Side-chain changes in a nanobody designed against a maturase-domain protein

The starting design was a 118-residue nanobody whose CDR2 and CDR3 loops lay against a largely helical surface of its target, a group II intron maturase-specific domain-containing protein from a Rhodocyclaceae bacterium. The target sequence may represent just one domain of that protein.

Target: MKRAQADLDKVHQAQEALARITSTVRSRTFYLTVHRRGASGQWSLRWRNMGVRGGHIAWSEIEGYFDRLSPQLKGWYRKINARAISLNADEQRARASVRAASGAGRFGCQVGREPE

Starting nanobody: QVKLEESGGGLVQAGGSLRLSCAASGRTFSDYTFGWFRQTPGKERELVAAIWEGGDGTHYADSVKGRFTISRDNAKSTVYLQMNSLKPEDTAVYYCAAFNLQEVKLYWGPGTQVTVSS

Computed backbone of the complex, before any changes:
Amino acid sequence: MKRAQADLDKVHQAQEALARITSTVRSRTFYLTVHRRGASGQWSLRWRNMGVRGGHIAWSEIEGYFDRLSPQLKGWYRKINARAISLNADEQRARASVRAASGAGRFGCQVGREPE
Amino acid sequence: QVKLEESGGGLVQAGGSLRLSCAASGRTFSDYTFGWFRQTPGKERELVAAIWEGGDGTHYADSVKGRFTISRDNAKSTVYLQMNSLKPEDTAVYYCAAFNLQEVKLYWGPGTQVTVSS
Repeated sequence: MKRAQADLDKVHQAQEALARITSTVRSRTFYLTVHRRGASGQWSLRWRNMGVRGGHIAWSEIEGYFDRLSPQLKGWYRKINARAISLNADEQRARASVRAASGAGRFGCQVGREPE
Repeated sequence: QVKLEESGGGLVQAGGSLRLSCAASGRTFSDYTFGWFRQTPGKERELVAAIWEGGDGTHYADSVKGRFTISRDNAKSTVYLQMNSLKPEDTAVYYCAAFNLQEVKLYWGPGTQVTVSS
């Protein structure tokens, strides 16, 4: 329980940090935000377009703008996106570990836990 | 983990120059993106300049372009900020920061005061 929750907290801290770093670099077109699902409490990093309120943007659409970027900046965005995907996967795994440590015994062997 | 220590701050007349240094110890220096931030009382830290891992890319705030130059020396594990043509509005505490993408963590130095008079 304590270790599983600490691992989840670390992932959430990393997601927030990456979002904050991308929003402080005033390249001014695209940045990451943390989205929290109300029902599950799952956190995920998602891209947003600067100046477009409420709108998320798919990575594939962002890649469409890459023709005009320097090689270093393109590489950096790709690395950032890969890290964001990795952190989102880490969050799901850490969340599952918290559920296993805290919830499975309360329901006994109910109709299985949700598949991951 | 990386430890950062700034030096080179102080009092300087408007129009003068200062060179700030940020010594980094700990993990591999070359894997880090470094930045200089500054803060005045009552305001949030603002990015002044950044230099990417590998040293090829830099970024400057509009307010310092043409006057400040960020550089890094991987052999000495040190980042520099050359500040020329200083103005009173450049007065602030200057912080060195390091970012590693895999750790996703910003490391901060304790800061150095720069005061530009008259």

Residues are numbered sequentially along each chain, without an antibody numbering scheme. In CDR2, Trp52 packed on the target's Val25 and Trp76, and Asp56 on its Gln72. In CDR3, Phe99 rested on the target's Ile21, Leu101 on its Lys79, Ile80 and Arg83, and Val104 on its Ala14, Ala17, Leu18 and Arg83. The backbones of the nanobody's Leu101 and Gln102 also hydrogen-bonded to Arg83.

All structures here, and every gain, loss or tie, were computed rather than measured. Each step applied mutations to the template, meaning the best design so far, and was compared with it.

The first step, F99Q/L101I/V104I in CDR3, scored below the starting design. The variant could not be placed on the target with confidence, so its contacts were unknown. Glutamine replaced the ring that had covered the target's Ile21 with a polar amide, while the isoleucines altered the shapes facing its Ile80 and Leu18. Any of these changes could have disturbed the packing.

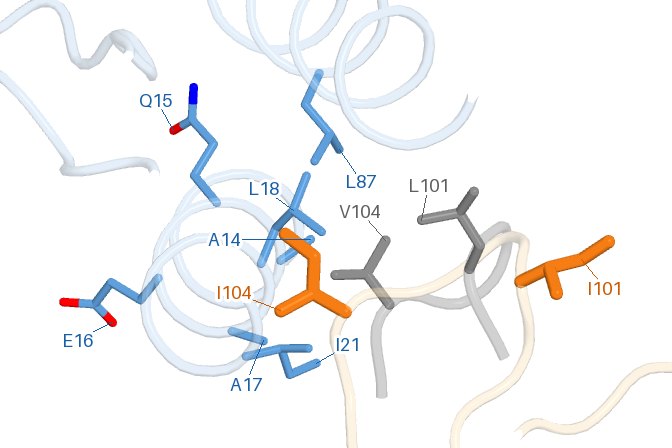
L101I and V104I, laid onto the earlier pose, near the target's Ala14, Ala17, Leu18 and Ile21, with old side chains gray, new ones orange and target residues blue. Throughout, dashed lines are the polar contacts of just the one model drawn; a bond that most other predictions lack is treated as absent in the text.

T28G/K105S/L106Q was expected to be a stronger binder. None of the original residues had held a steady contact, and Gly28 in CDR1 still had none. In CDR3, Ser105 now brushed the target's Ile21 and Gln106 packed on it. The pose shifted too: Trp52 gained the target's Leu73, framework Trp108 gained its Thr24, and Leu101 gained its Trp76 while ceasing to pack on Arg83. The benefit may have come from this resettling, though no single mutation could be credited. This variant became the template.

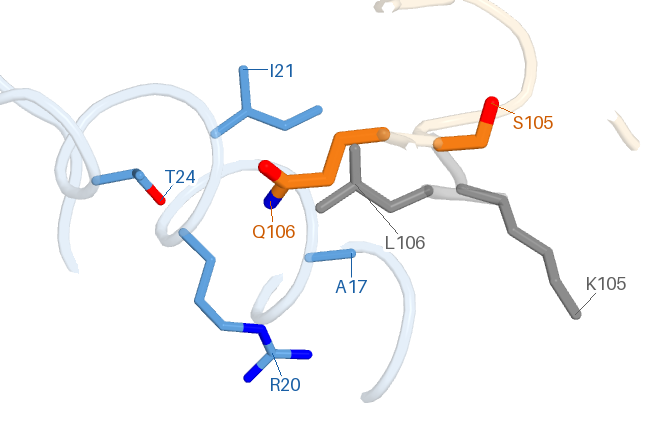
L106Q and K105S with the target's Ala17, Arg20, Ile21 and Thr24.

For L101Q alone, the predicted effect was strongly negative. This CDR3 leucine had packed on the target's Trp76, Lys79 and Ile80, and with glutamine no reliable pose emerged. The two side chains are similar in size, but burying an amide without hydrogen-bond partners is costly, so the site probably needed a nonpolar group.

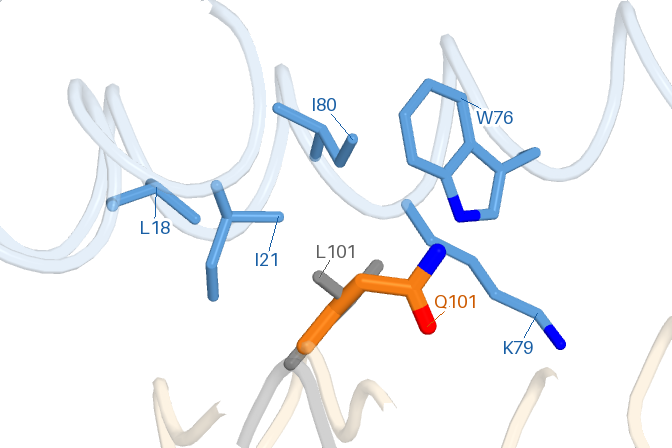
L101Q with the target's Trp76, Lys79 and Ile80.

The CDR3 pair L101Y/Q106F was less likely to bind, by the model. Aromatic rings replaced the leucine against the target's Trp76 and Ile80 and the glutamine against its Ile21, and the placement became uncertain. Rings often suit nonpolar surfaces, but one or both may have been too bulky here.

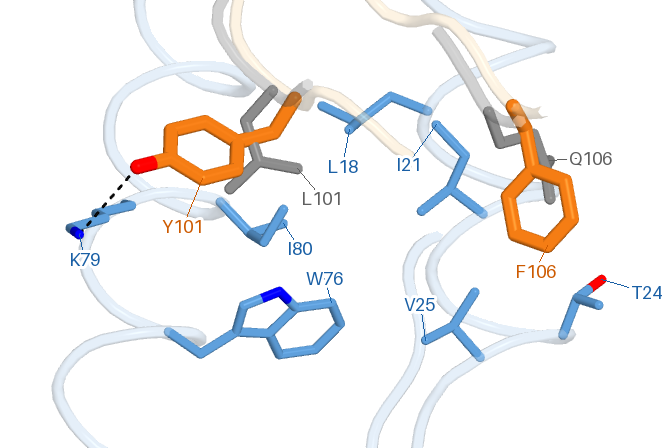
L101Y and Q106F with the target's Ile21, Thr24, Trp76 and Ile80.

V104I/Q106E scored far below the template, with no dependable pose. Isoleucine added a carbon where the valine had fitted against the target's Ala14, Ala17 and Leu18. Glutamate kept the shape of the glutamine but brought a charge to the contact with the target's Ile21. Crowding and the cost of stripping water from that charge were both plausible causes.

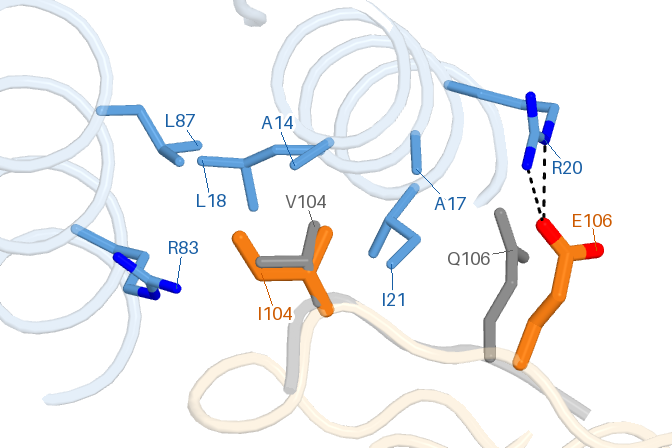
V104I and Q106E with the target's Ala14, Ala17, Leu18 and Ile21.

The predicted effect of T58D, in CDR2, was roughly neutral. The threonine had made no steady contact, and the aspartate only grazed the target's Gln72, while Leu101 lost its packing on the target's Trp76. Position 58 seemed peripheral enough to accept a charge, but the mutation was not kept.

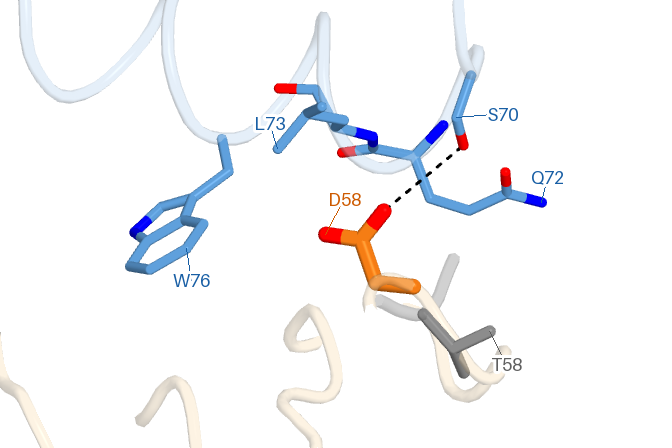
T58D, with the old binder laid onto the new pose, near the target's Ser70, Gln72 and Leu73.

E53W/F99R/L101I was expected to be a much weaker binder, and its position on the target was unresolved. In the template, Glu53 of CDR2 formed a salt bridge with the target's Lys79, which tryptophan could not replace. Arginine put a charge where Phe99 had met the target's Ile21, and isoleucine moved the branch point of side chain 101 nearer the backbone. Their separate costs were unknown.

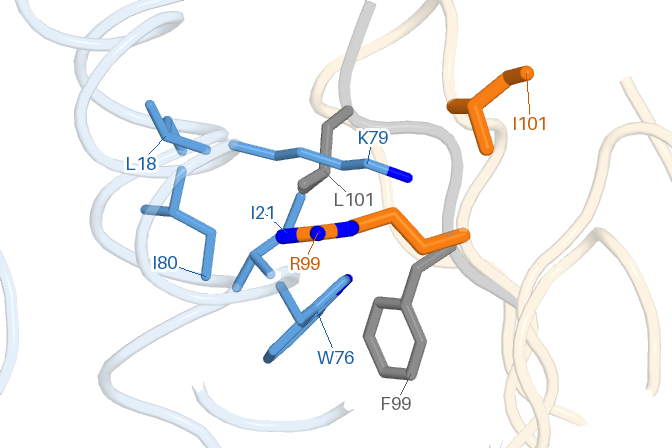
L101I and F99R, laid onto the earlier pose, near the target's Ile21, Trp76 and Ile80.

With F99W/S105R in CDR3, the predicted effect was negative. Phe99 had packed on the target's Ile21 and Ser105 had lightly touched it, but the variant gave no trustworthy arrangement. Both mutations added bulk near that residue, and arginine also brought positive charge toward a target already rich in it.

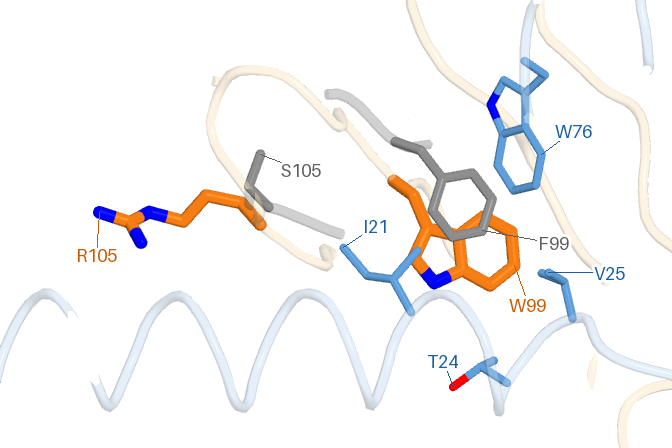
F99W and S105R with the target's Ile21, Val25 and Trp76.

G57D/Q106T scored below the template. In CDR2, Asp57 packed on the target's Gln72, which the glycine had only skimmed. In CDR3, the shorter Thr106 scarcely reached the target's Ile21, where glutamine had packed. The lost reach may have outweighed the new contact, although replacing a flexible glycine could also have strained CDR2.

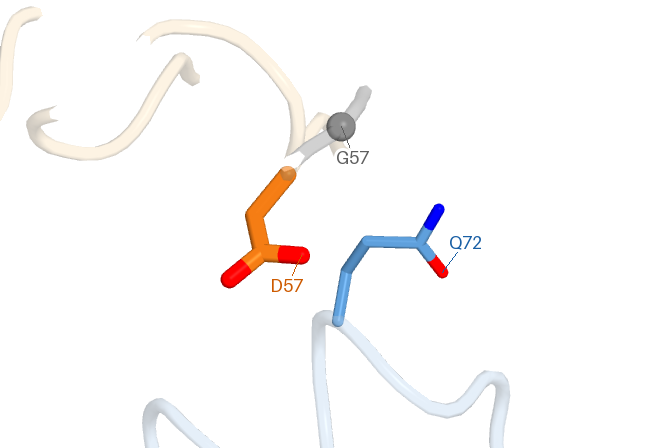
G57D beside the target's Gln72.

On its own, Q106H made the nanobody less likely to bind, by the model. The glutamine's packing on the target's Ile21 gave way to an uncertain pose. Histidine is also polar, so the difference may have been shape: a flexible chain can lie along a neighbor in ways a rigid ring cannot.

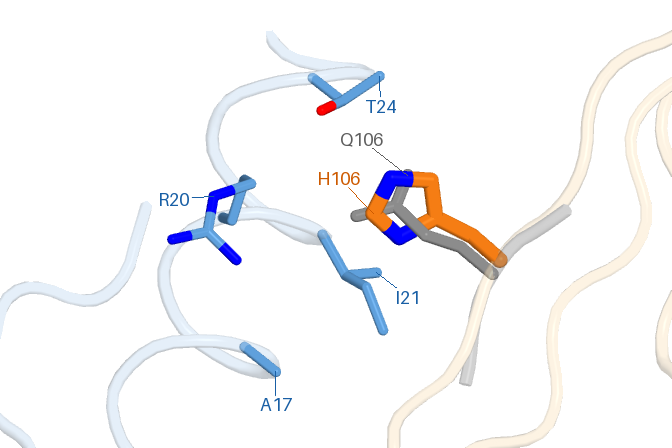
Q106H with the target's Ala17, Arg20, Ile21 and Thr24.

E53D/F99W scored about level with the template and was not adopted. The shorter Asp53 lost the salt bridge to the target's Lys79, keeping only a faint contact. Trp99 preserved the packing on the target's Ile21 and extended it to Trp76, so a loss and a gain may have cancelled. Since tryptophan could fit here, Arg105 became the likelier cause of the earlier F99W/S105R result.

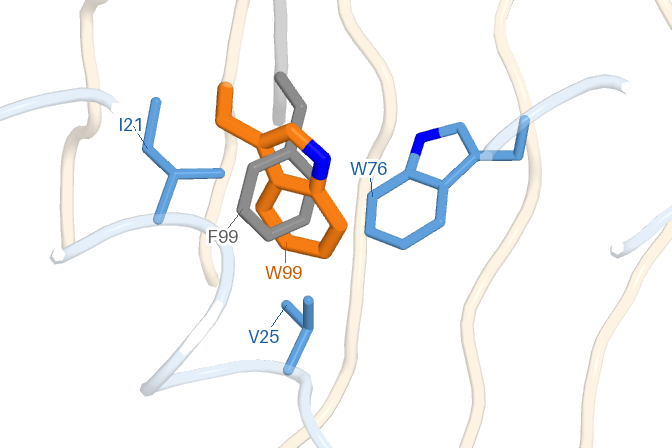
F99W with the target's Ile21, Val25 and Trp76.

The predicted effect of E53D/D56Q/L101R was negative and large, and no credible pose remained. In CDR2, the mutations shortened the partner of the target's Lys79 and removed the charge from Asp56, whose backbone had hydrogen-bonded to the target's Gln72. In CDR3, arginine replaced a well-packed leucine close to the target's positive Lys79 and Arg83. Given the L101Q result, that was a strong suspect, though it was not tested alone.

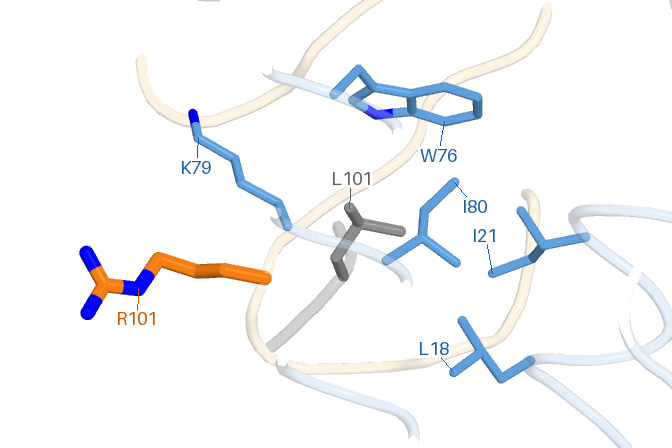
L101R, laid onto the earlier pose, near the target's Trp76, Lys79 and Ile80.

D56Y/S105I/Q106N was much less likely to bind, by the model. Tyrosine put a large ring by the target's Gln72, while near its Ile21 the serine grew into an isoleucine and the glutamine lost a carbon. Asparagine may have lacked reach, as threonine seemed to, but without a settled pose the contacts could not explain the result.

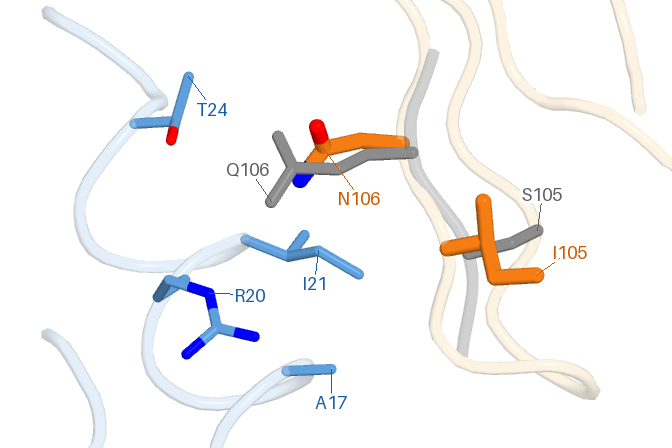
Q106N and S105I with the target's Ala17, Arg20, Ile21 and Thr24.

L101F/Q106F was expected to be a far weaker binder, and it could not be positioned reliably. The rings again replaced the residues packed on the target's Ile80 and Ile21. Dropping the hydroxyl of the earlier Tyr101 brought no recovery, which suggested that ring size or shape, at one site or both, was the difficulty.

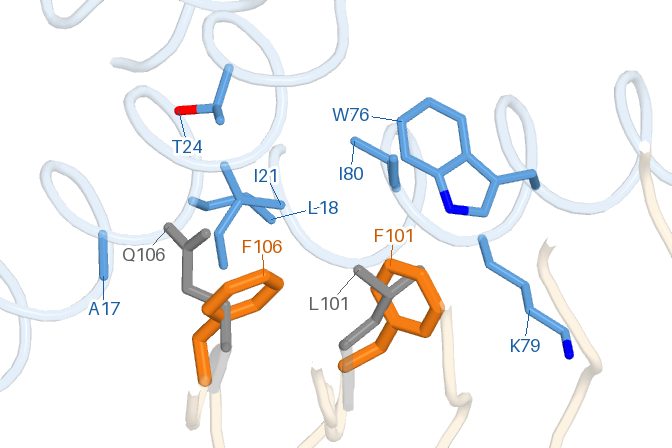
L101F and Q106F with the target's Ile21, Trp76, Lys79 and Ile80.

T33I/E53I/L101F scored far below the template, leaving the pose in doubt. Thr33 in CDR1 had been just in touch with the target's Trp76, and isoleucine enlarged it. Ile53 removed the salt bridge to the target's Lys79, and Phe101 put a ring in the leucine's place. Greater hydrophobicity apparently did not make up for altered fit and a lost charge pair.

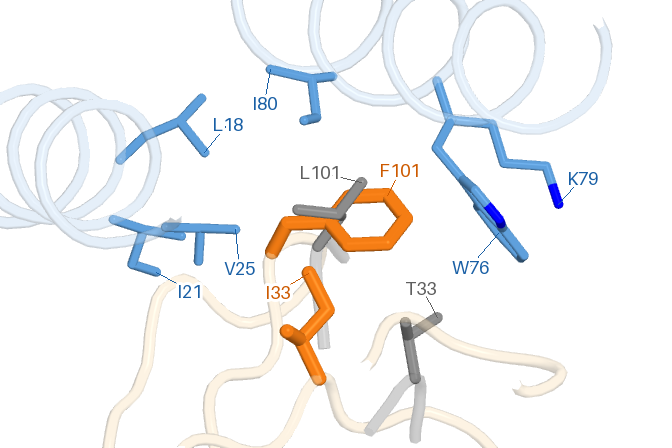
L101F and T33I with the target's Val25, Trp76, Lys79 and Ile80.

For W52S in CDR2, the predicted effect was positive. The tryptophan had packed on the target's Gln72, Leu73 and Trp76 and hydrogen-bonded to the backbone of Gln72, whereas serine made no steady contact. However, the nanobody's His59 now hydrogen-bonded to the target's Ser70 and packed on its Leu73. The large indole may have been holding this part of CDR2 away from the surface, despite its own contacts. The serine variant became the template.

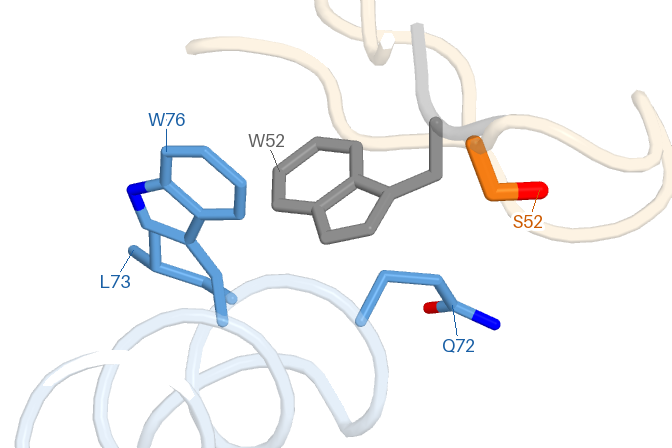
W52S with the target's Gln72, Leu73 and Trp76.

L101Y/S105D was expected to be a much weaker binder than this new template, and it had no well-defined pose. Tyrosine again displaced the leucine from the target's Trp76, Lys79 and Ile80, while aspartate put a charge at the edge of its nonpolar Ile21. The result fitted a preference for leucine at 101, although Asp105 may have contributed.

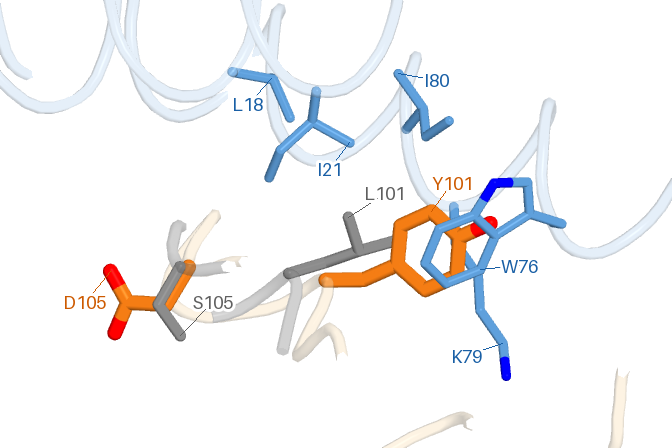
L101Y and S105D, laid onto the earlier pose, near the target's Ile21, Trp76 and Ile80.

S52F/T58V, both in CDR2, scored far above the template. Where serine had offered no lasting contact, Phe52 packed on the target's Gln72, Leu73 and Trp76, and His59 kept its interactions. Val58, like the threonine, only brushed Gln72. Asp56 also gained a salt bridge to the target's Lys79, and Phe99 gained packing on its Val25. Phenylalanine plausibly filled the site without the crowding of tryptophan, though the valine's share was not isolated. Both mutations were carried forward.

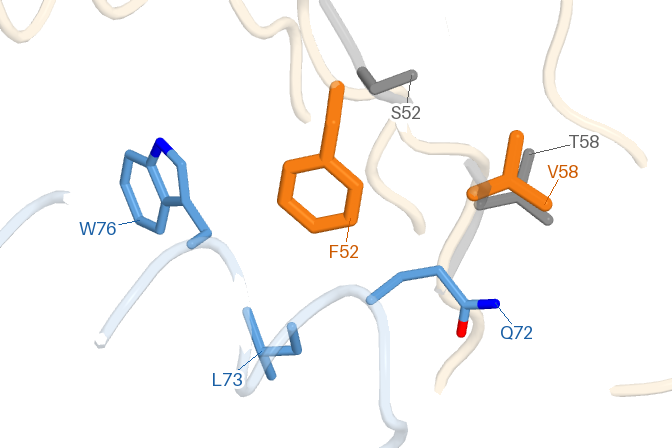
S52F and T58V with the target's Gln72, Leu73 and Trp76.

T33L/H59T/V104M was far less likely to bind, by the model, and yielded no convincing pose. Thr33 had by now packed on the target's Trp76, and Val104 lay against its Ala14, Ala17 and Leu18, so longer side chains may have crowded either site. Threonine at 59 was probably too short to reproduce the histidine's contacts with the target's Ser70 and Leu73.

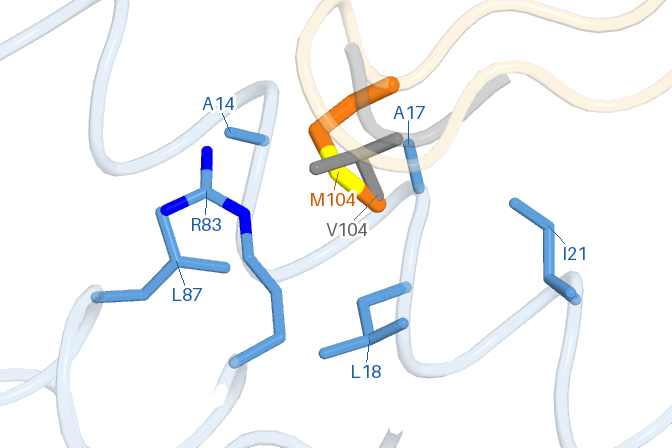
V104M with the target's Ala14, Ala17, Leu18 and Ile21.

The best design overall was therefore the one produced by S52F/T58V, which differed from the start by T28G/W52F/T58V/K105S/L106Q. It had a confidently modelled interface and was expected to be a much stronger binder than the starting nanobody.

Final nanobody: QVKLEESGGGLVQAGGSLRLSCAASGRGFSDYTFGWFRQTPGKERELVAAIFEGGDGVHYADSVKGRFTISRDNAKSTVYLQMNSLKPEDTAVYYCAAFNLQEVSQYWGPGTQVTVSS

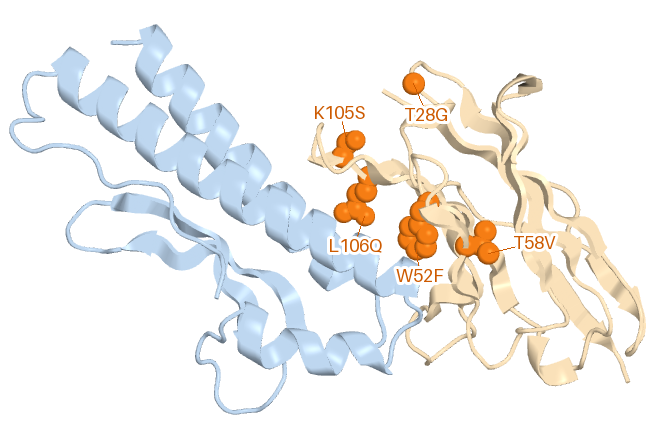
The final complex, with the target pale blue, the nanobody pale orange and side chains that differ from the start as orange spheres.

For this target, the predictions favored closely fitted nonpolar packing bordered by polar contacts. In CDR3, that meant leucine at 101 against the target's Trp76, Lys79 and Ile80, a small valine at 104 against its Ala14, Ala17 and Leu18, and an aromatic ring at 99 over its Ile21, Val25 and Trp76. Glutamine at 106 lay on the target's Ile21 beside a small serine at 105, and the backbone at 101 and 102 hydrogen-bonded to its Arg83.

In CDR2, the predictions favored phenylalanine at 52 against the target's Gln72, Leu73 and Trp76, histidine at 59 by its Ser70 and Leu73, and acidic residues at 53 and 56 paired with its Lys79. The nanobody's Thr33, Phe37 and Trp108 added packing on the target's Trp76, Val25 and Thr24, respectively. The changes to avoid were polar, charged, aromatic or beta-branched replacements at 101, larger residues at 104 and 105, nonaromatic ones at 99, and shorter, charged or ring-shaped ones at 106. Most of these were tried only in combination, so the firmest predicted preferences were Leu101 over glutamine, Gln106 over histidine, and a side chain smaller than tryptophan at 52.